# Shaping an antibody against a tail fiber assembly protein

The target is a tail fiber assembly protein from Wohlfahrtiimonas, or possibly one domain of it. Its binding site spans two helices, the proline-rich loop between them and a nearby strand.

Target sequence: MKTKHFKDKNNNLFGIIIHKENAETWESEIQEDWTEITIEEARDIANPPLTQEELDAQKEAENQAFLASETRRTNDAITVLDDAIEFELATNEEMVQHKELRKYRLMLSRVPNQETWLLNPVWPICPEFFKPKE

Starting antibody Fv: VH: QVQLQESGAEVMKPGASVKISCKATGYTFTDYSMEWMKQRPGGGLEYIGEIYPKGAIAYYNEKFKGKATFTADTSSNTAYMQLSSLTSEDSAVYYCARGRGTRDYWGQGTTLTVSS VL: DIELTQSPATLSVTPGDSVSLSCRASQSIRVKLHWYQQKSHEPPRLLIKYALLRASGIPSRFSGSGSGTDFTLSINSVETEDFGMYFCGQSSQLPYTFGGGTKLEIK

The predicted pose of the binder on its target:
């Protein structure tokens, strides 16, 4: 048993089930303004788009997750450099990195204060040495 | 006040077929897919698939192809799941849930018992 | 299929304790993880959507965290009505899948 899928000019969806009784006549059921479409196309039309509320919820969740993750990553890196400084093992490069990471952490902490938070935050520029390699 | 009302419990013999209904109220039926899940006693939840009432387009988890068939009636805001060729492995509670992956509202569940 | 692994299988606690439940995905699902509570003889109830956002009507003692592959549901100061099963479920890739559940029970 096979099903053929169609749409009309208004994107209404239709299906014709092909079986033994209509094997030679099923095409006569096709209406003039129908266009045959794939099952994948039919699923895309049938699946209503996310509402703006749903899109916003996903974006809010991603922004909160990113802030939390980036803050934790930055804090962990600063903690290692704090140790290096305390034990007088920090290189000159590490002293510069420490200062840049502390500035980055401060700017991250202010992101929730932006008028555009939670949906459309402006992220501070991640220091080049600290950008993820991927 | 979204509400999903499933049909009542069923006791069936092996080899039979059963049709479970899920009536939706309190929202626009065609704006969401309707998901169907299976839960065996003491077990976790399994996603059977979903139907998009607009155009009655169905997606089936491969595990349930040939077992489950989805339909929807937009005039009565009711989704249906038919289970065919029942075996004891089909004994479970079956849930409908409003789709889009979050499953924010669930039916009360339909208990199916398949015994000889 | 994306496998979701929940741990521990069982948590025994006294009311007032704070607990964390873990859900791990076999590949990144970003934030498309949702948490459900199921009490005995009831349908599941959505608690947390998109890993972090409480569903409507859910008490503030429930919170979610994580993204990618590692997710946590936290319950601050467990109340007697919180005992039951907790499931995670993903909506990143079809077929959708659920974790095996964590039972939260009274000690």
């Amino acid at each position: 048993m096979k099903t053929k899928h169609f749409k009309d000019k208004n994107n209404n969806l239709f299906g014709i089930i092909i079986h033994k009784e209509n094997a030679e006549t099923w095409e006569s059921e096709i209406q003039e303004d129908w266009t045959e479409i794939t099952i994948e196309e039919a699923r895309d039309i049938a699946n209503p788009p996310l509402t703006q509320e749903e899109l916003d919820a996903q974006k809010e969740a991603e922004n909160q997750a990113f802030l939390a993750s980036e803050t934790r990553r930055t804090n962990d890196a600063i903690t290692v450099l704090d140790d290096a400084i305390e034990f007088e093992l920090a290189t000159n490069e590490e002293m510069v990195q420490h200062k840049e990471l502390r500035k980055y952490r401060l700017m991250l902490s202010r992101v929730p204060n932006q008028e555009t938070w939670l949906l459309n935050p402006v992220w501070p520029i991640c220091p080049e040495f600290f950008k993820p390699k991927e | 006040q979204v509400q999903l009302q499933e049909s009542g419990a069923e006791v069936m013999k092996p080899g039979a077929s059963v049709k479970i209904s899920c009536k939706a109220t309190g929202y626009t039926f065609t704006d969401y897919s309707m998901e169907w899940m299976k839960q065996r006693p003491g077990g976790g939840l399994e996603y059977i698939g979903e139907i998009y009432p607009k155009g009655a387009i169905a997606y089936y988890n491969e595990k349930f192809k040939g077992k489950a068939t989805f339909t929807a009636d937009t005039s009565s805001n009711t989704a249906y799941m038919q289970l065919s060729s029942l075996t004891s492995e089909d004994s479970a509670v079956y849930y409908c849930a409003r789709g889009r992956g979050t499953r924010d509202y669930w039916g009360q569940g339909t208990t199916l018992t398949v015994s000889s | 299929d994306i496998e979701l692994t929940q741990s521990p299988a069982t948590l025994s606690v006294t009311p007032g304790d704070s607990v964390s439940l873990s859900c791990r995905a076999s590949q990144s699902i970003r934030v498309k993880l949702h948490w459900y509570q199921q009490k005995s003889h009831e349908p599941p109830r959505l608690l947390i959507k998109y890993a972090l956002l409480r569903a409507s009507g859910i008490p503030s003692r429930f919170s979610g965290s994580g993204s990618g592959t590692d997710f946590t549901l936290s319950i601050n100061s467990v109340e007697t009505e919180d005992f039951g099963m907790y499931f995670c479920g993903q909506s990143s890739q079809l077929p959708y899948t659920f974790g095996g559940g964590t039972k939260l029970e009274i000690k």

H: and L: mark the antibody's heavy and light chains, each numbered sequentially, and residues without a prefix are the target's. All structures and outcomes here are computed, and none has been checked by experiment.

Initially, the heavy chain's CDR-H2 loop rests on the first helix around Ala46, H:Arg100 reaches Glu54, and the light chain covers the second helix around Ala61. Each variant is compared with the current lead, the best design so far.

## Both chains along the helices

Problem: H:R100M/L:L53N binds about as well as the starting design. True or false?

Solution: False; it is predicted to bind worse. H:Arg100 normally forms a salt bridge with Glu54 and a hydrogen bond to the Pro49 backbone, while L:Leu53 covers Ala57 and Ala61. The variant cannot be placed reliably, and losing either the charge or the greasy contact could be responsible.

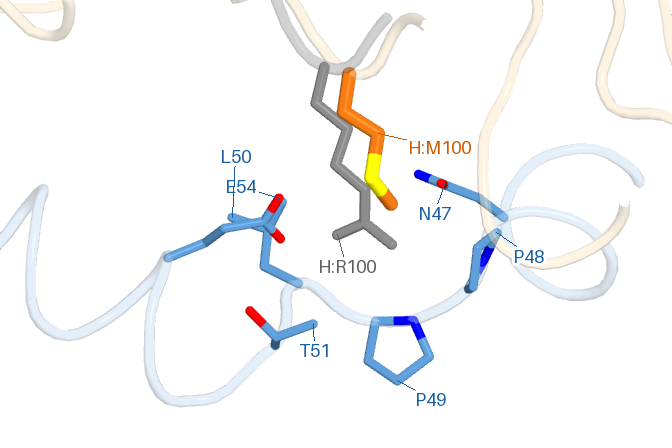
H:R100M near Pro49, Leu50 and Glu54, with the old side chain gray, the new one orange and target residues blue. Here and below, any dashes link polar atoms that lie close in one sampled model; the text goes by what most predictions agree on, which may be fewer bonds.

Problem: How does binding shift, if at all, with L:V31D/L:K32H?

Solution: Predicted binding shifts downward, with no dependable pose. L:Val31 sits against Ala61 and Glu62, and L:Lys32 grazes Gln58. Glu62 may repel the new aspartate, though the two mutations are not separated.

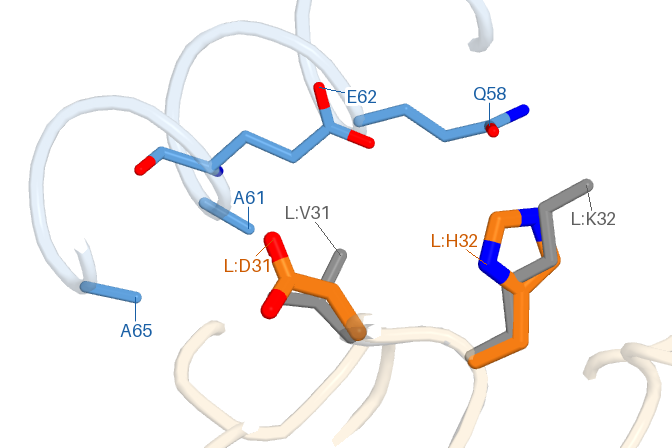
L:V31D/L:K32H overlaid on the earlier pose beside Gln58, Ala61 and Glu62.

Problem: Which way does binding move for H:I57L/H:R100Y?

Solution: Neither way, by prediction, so the starting design stays. H:Leu57 keeps Ala42, Arg43 and Ala46 while trading Leu13 for His5 and Ile39. H:Tyr100 gives up the salt bridge and backbone bond but lies against Pro48 and Leu50, and L:Tyr50 gains a hydrogen bond to Glu54. These exchanges may cancel out.

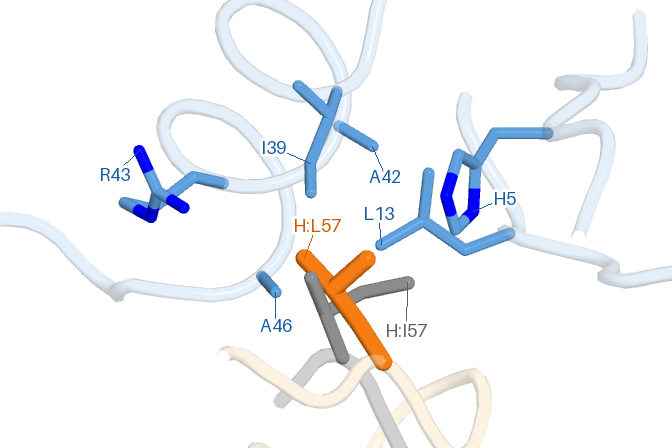
H:I57L among His5, Leu13, Ile39, Ala42, Arg43 and Ala46.

Problem: H:D31E/L:Y50T leaves binding about the same. True or false?

Solution: False; modelled binding is weaker and the pose uncertain. H:Asp31 only brushes Pro48, whereas L:Tyr50 rests on Ala57 and Gln58, making the missing ring the likelier cause.

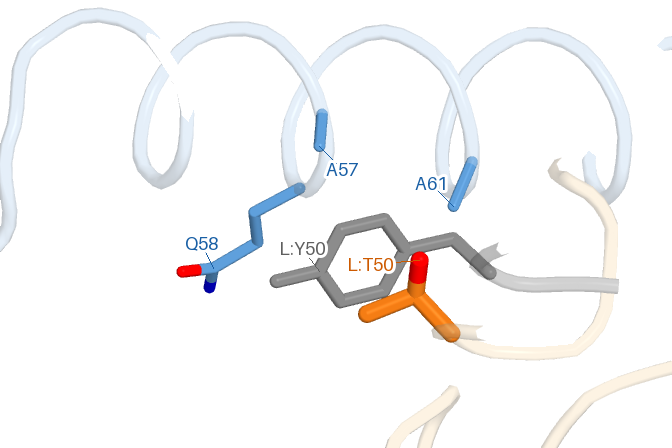
L:Y50T beside Ala57, Gln58 and Ala61.

## CDR-H2 and its partner loops

Problem: Does H:I57R shift binding?

Solution: Yes, downward in the prediction. H:Ile57 nestles among Leu13, Ala42, Arg43 and Ala46. No trustworthy pose emerges with arginine, whose long, positive side chain probably suits neither the nonpolar patch nor neighboring Arg43.

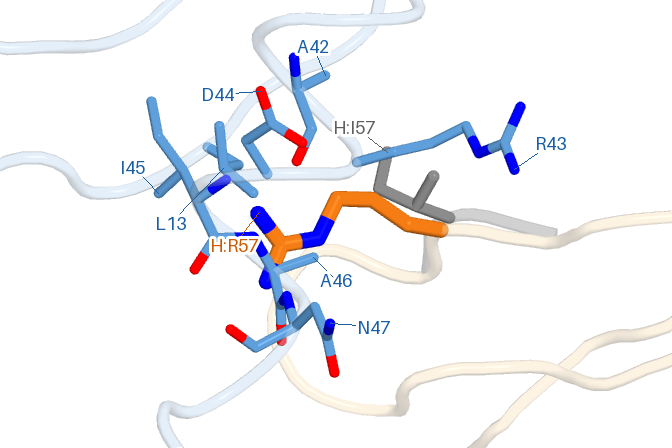
H:I57R overlaid on the earlier pose near Leu13, Ala42, Arg43 and Ala46.

Problem: In which direction, if any, does H:G55Y take binding?

Solution: Upward: predicted binding improves greatly, and this becomes the current lead. Glycine hardly reaches Leu13, but H:Tyr55 lies against both Leu13 and Ala46, plausibly burying exposed nonpolar surface. The H:Ala58 backbone also gains a hydrogen bond to Arg43.

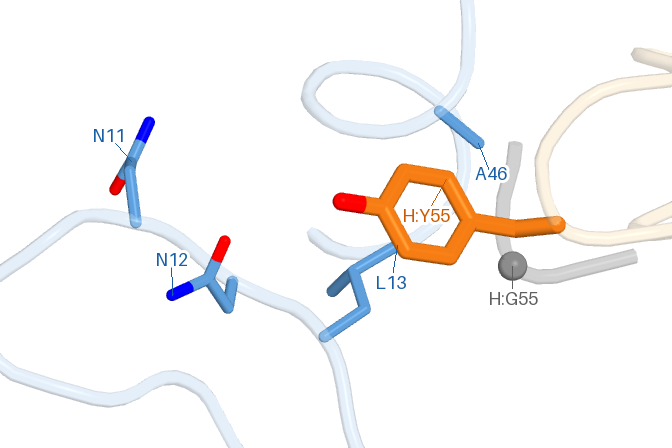
H:G55Y beside Asn11, Asn12, Leu13 and Ala46.

Problem: H:Y32H/L:V31H matches the current lead. True or false?

Solution: False; it is predicted to bind far worse and has no settled pose. H:Tyr32 only skims Pro48, Thr51 and Glu54, while L:Val31 fits against Ala61 and Glu62. Histidine may be too bulky or polar for the valine's spot, but either mutation could contribute.

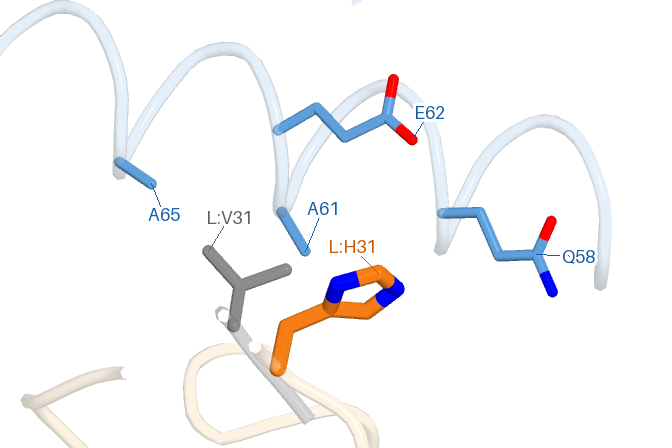
L:V31H near Gln58, Ala61, Glu62 and Ala65.

Problem: How does binding respond to H:Y55W/H:R100I?

Solution: Computed binding drops sharply, leaving the pose unresolved. Tryptophan may not fit where H:Tyr55 meets Leu13 and Ala46. Isoleucine cannot reproduce H:Arg100's salt bridge to Glu54 or its bonds to the Pro48 and Pro49 backbones. Either could explain the drop.

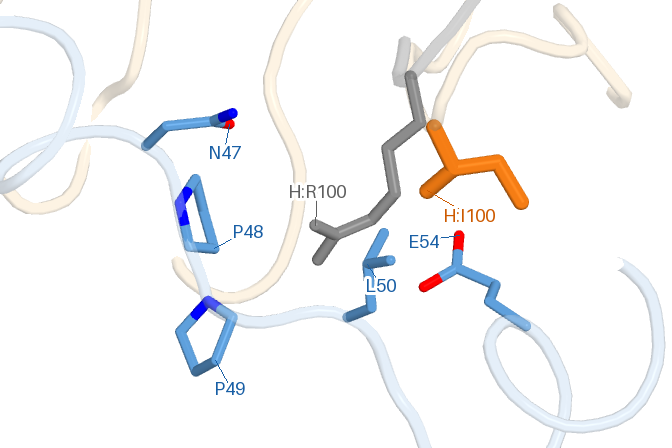
H:R100I overlaid on the earlier pose near Pro48, Pro49, Leu50 and Glu54.

## The connecting loop and its flanks

Problem: For H:D31N, what is the direction of any change?

Solution: There is essentially none in the prediction, and the mutation is not kept. Both side chains merely graze Pro48, suggesting that the charge matters little here.

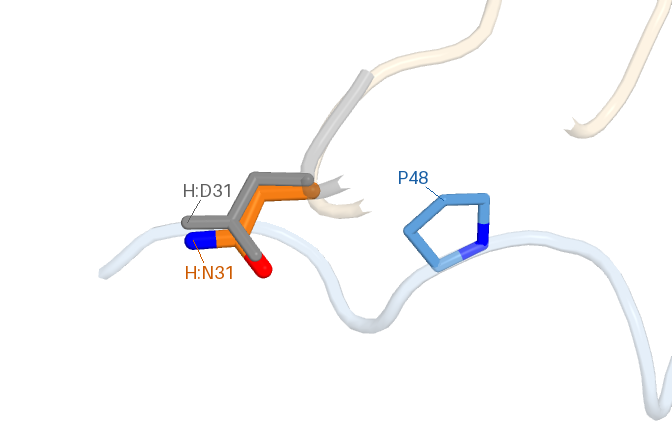
H:D31N next to Pro48.

Problem: L:K32F and the current lead bind about equally. True or false?

Solution: False; the variant is predicted to bind better and takes over as the current lead. Lysine scarcely meets Gln58, whereas L:Phe32 settles against it. A flat, rigid ring probably offers glutamine a better packing surface than a flexible, charged chain.

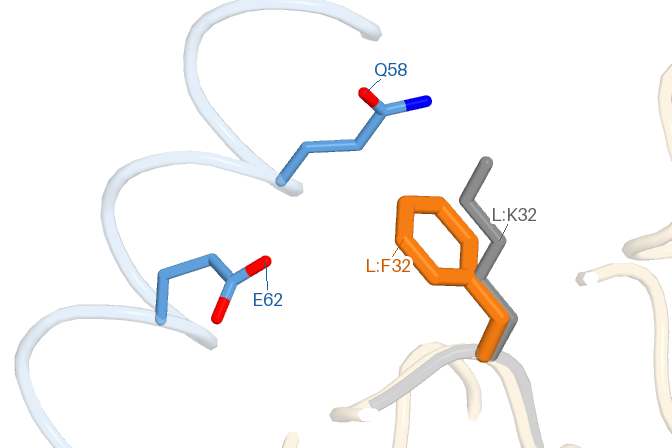
L:K32F beside Gln58 and Glu62.

Problem: What shift, if any, comes with H:Y32H/H:Y55T?

Solution: Predicted binding moves down. Neither new residue holds a steady contact, so H:Tyr55's packing against Leu13 and Ala46 disappears. H:Tyr52 picks up Pro48, but it, H:Ile57 and H:Ala58 all lose Arg43. The H:Tyr55 ring may help seat the whole loop, although its effect is not isolated here.

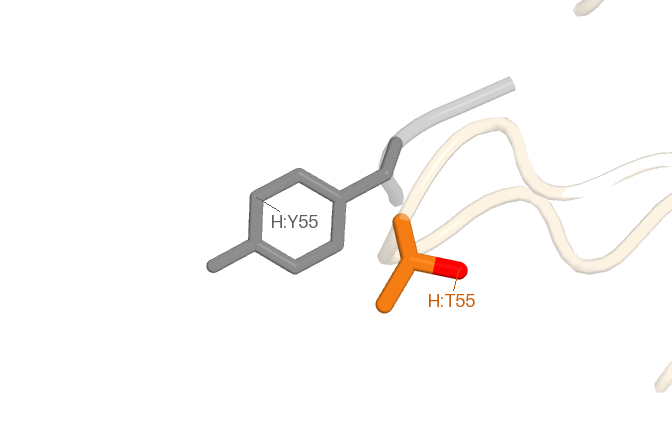
H:Y55T with the old binder overlaid on the new pose and no target residue close enough to draw.

Problem: Which way does binding go with H:R100K/L:R30V?

Solution: Steeply downward in the model, with no reliable pose. Both arginines make salt bridges, H:Arg100 with Glu54 and L:Arg30 with Glu62. Valine removes one charge, and lysine keeps the other but may miss arginine's bonds to the Pro48 and Pro49 backbones.

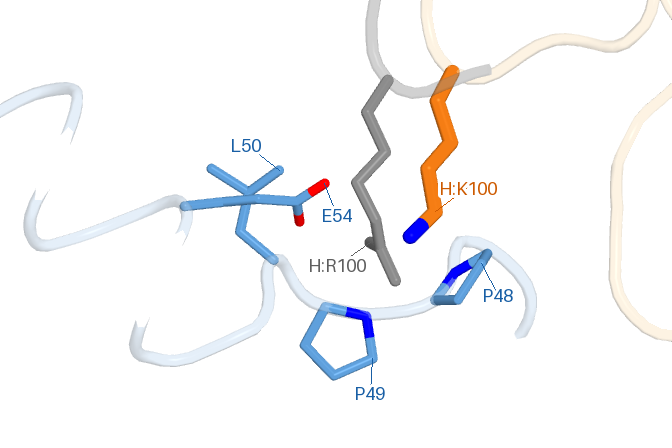
H:R100K near Pro48, Pro49, Leu50 and Glu54.

Problem: H:D31T binds much like the current lead. True or false?

Solution: True, as predicted, so the aspartate stays. Threonine makes the same glancing contact with Pro48, as fits a tolerant position on the rim.

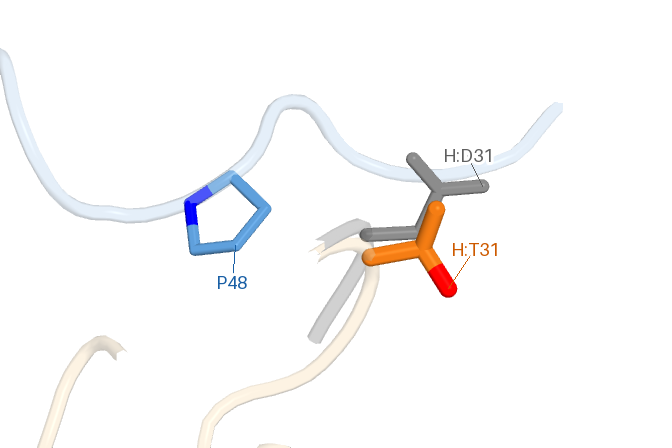
H:D31T next to Pro48.

## Hydrogen bonds along the helices

Problem: How does binding shift, if at all, with L:Y50T alone?

Solution: It is predicted to fall a long way. In the current lead, L:Tyr50 spans Ala57, Gln58 and Ala61 and hydrogen bonds to Gln58. The variant's pose is uncertain, but threonine, despite its hydroxyl, is probably too short to do both jobs.

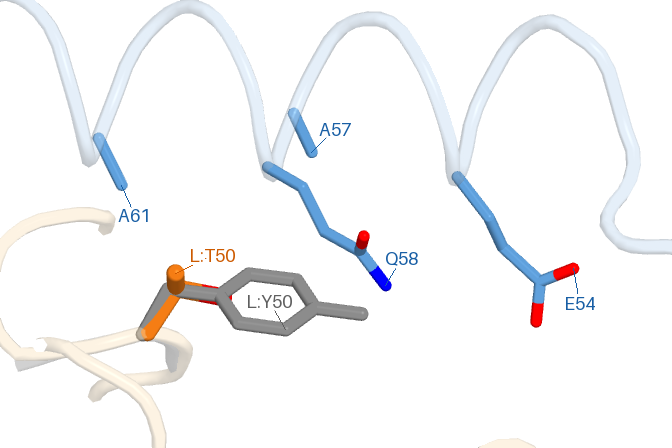
L:Y50T overlaid on the earlier pose near Glu54, Ala57, Gln58 and Ala61.

Problem: In which direction does H:A58E move binding, if any?

Solution: Downward: modelled binding deteriorates greatly. The backbone hydrogen bond to Arg43 vanishes, and H:Glu58 only brushes Ile39, forming no salt bridge with the arginine. The larger, charged side chain may disturb how the backbone sits.

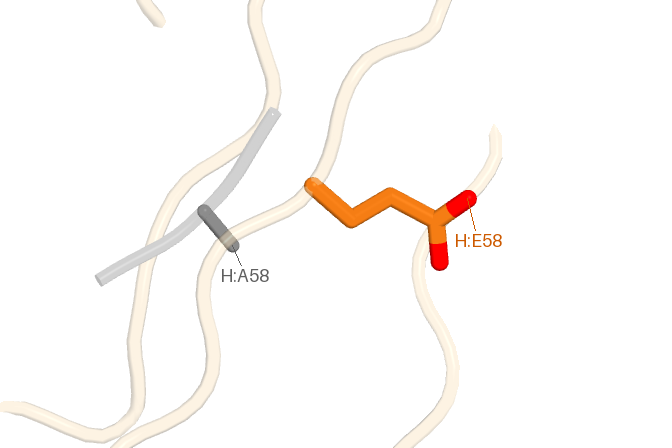
H:A58E, with no target residue near enough to show.

Problem: L:Y50G makes little difference to binding. True or false?

Solution: False; predicted binding is far worse, without a credible pose. Glycine leaves no side chain to cover Ala57 and Ala61 or bond with Gln58, supporting the view that the tyrosine is an anchor.

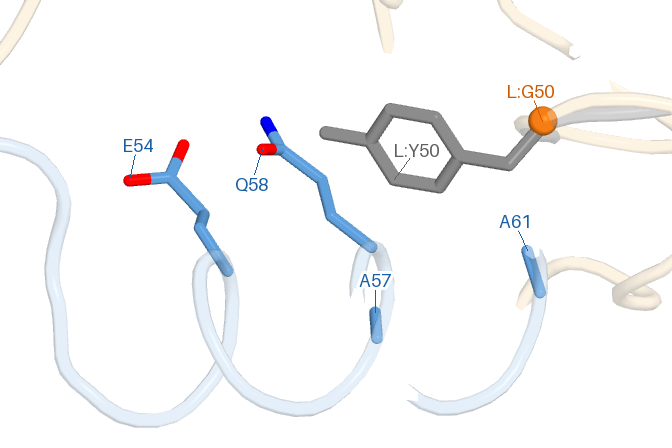
L:Y50G overlaid on the earlier pose near Glu54, Ala57, Gln58 and Ala61.

Problem: What happens to binding with H:G99R/L:L52N?

Solution: It shifts upward in the prediction, and both mutations are kept. L:Leu52 lies against Ala61, Gln64 and Ala65. Asparagine gives up Ala65 but adds hydrogen bonds to Gln64 and the Ala61 backbone. Position H:99 has no steady contact before or after, and H:Arg100 loses its hold on Pro48 and Pro49. The new bonds are a plausible cause, though H:Arg99 could act indirectly.

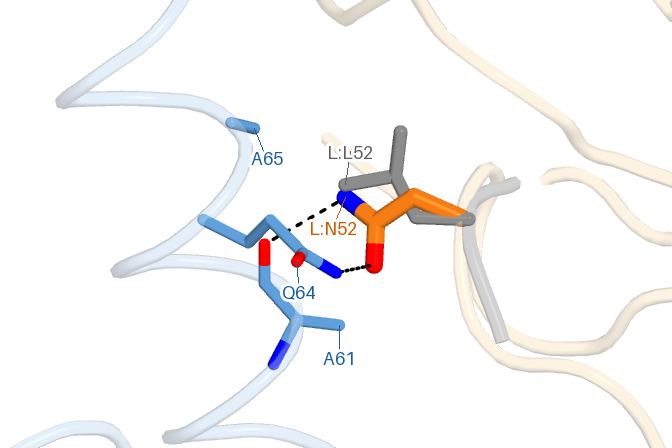
L:L52N beside Ala61, Gln64 and Ala65.

## The whole interface

The best design carries H:G55Y/H:G99R/L:K32F/L:L52N. It has a confidently modelled interface and is predicted to bind far better than the start.

Final sequence: VH: QVQLQESGAEVMKPGASVKISCKATGYTFTDYSMEWMKQRPGGGLEYIGEIYPKYAIAYYNEKFKGKATFTADTSSNTAYMQLSSLTSEDSAVYYCARRRGTRDYWGQGTTLTVSS VL: DIELTQSPATLSVTPGDSVSLSCRASQSIRVFLHWYQQKSHEPPRLLIKYANLRASGIPSRFSGSGSGTDFTLSINSVETEDFGMYFCGQSSQLPYTFGGGTKLEIK

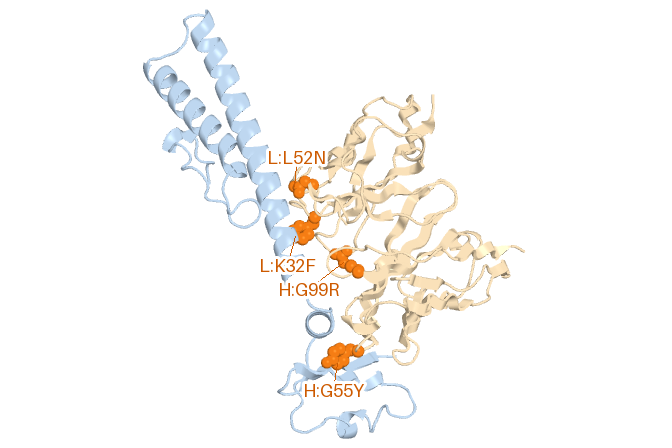
The final complex, with the target pale blue, the binder pale orange and side chains that differ from the start as orange spheres.

On the first helix and strand, the predictions favor tyrosine at H:55 over Leu13 and Ala46, a branched nonpolar residue at H:57, and a small alanine at H:58 with its backbone bonded to Arg43.

On the second helix, they favor tyrosine at L:50 and phenylalanine at L:32 around Gln58. Evidence from paired mutations also supports a compact valine at L:31, a hydrogen-bonding asparagine at L:52 alongside H:Arg99, and arginines at L:30 and H:100 facing Glu62 and Glu54. The Glu54 salt bridge appears replaceable, since H:Tyr100 is tolerated together with H:Leu57.

Position H:31 accepts asparagine or threonine without predicted benefit. The clearest things to avoid, by these predictions, are shrinking L:Tyr50, placing arginine at H:57 and placing glutamate at H:58.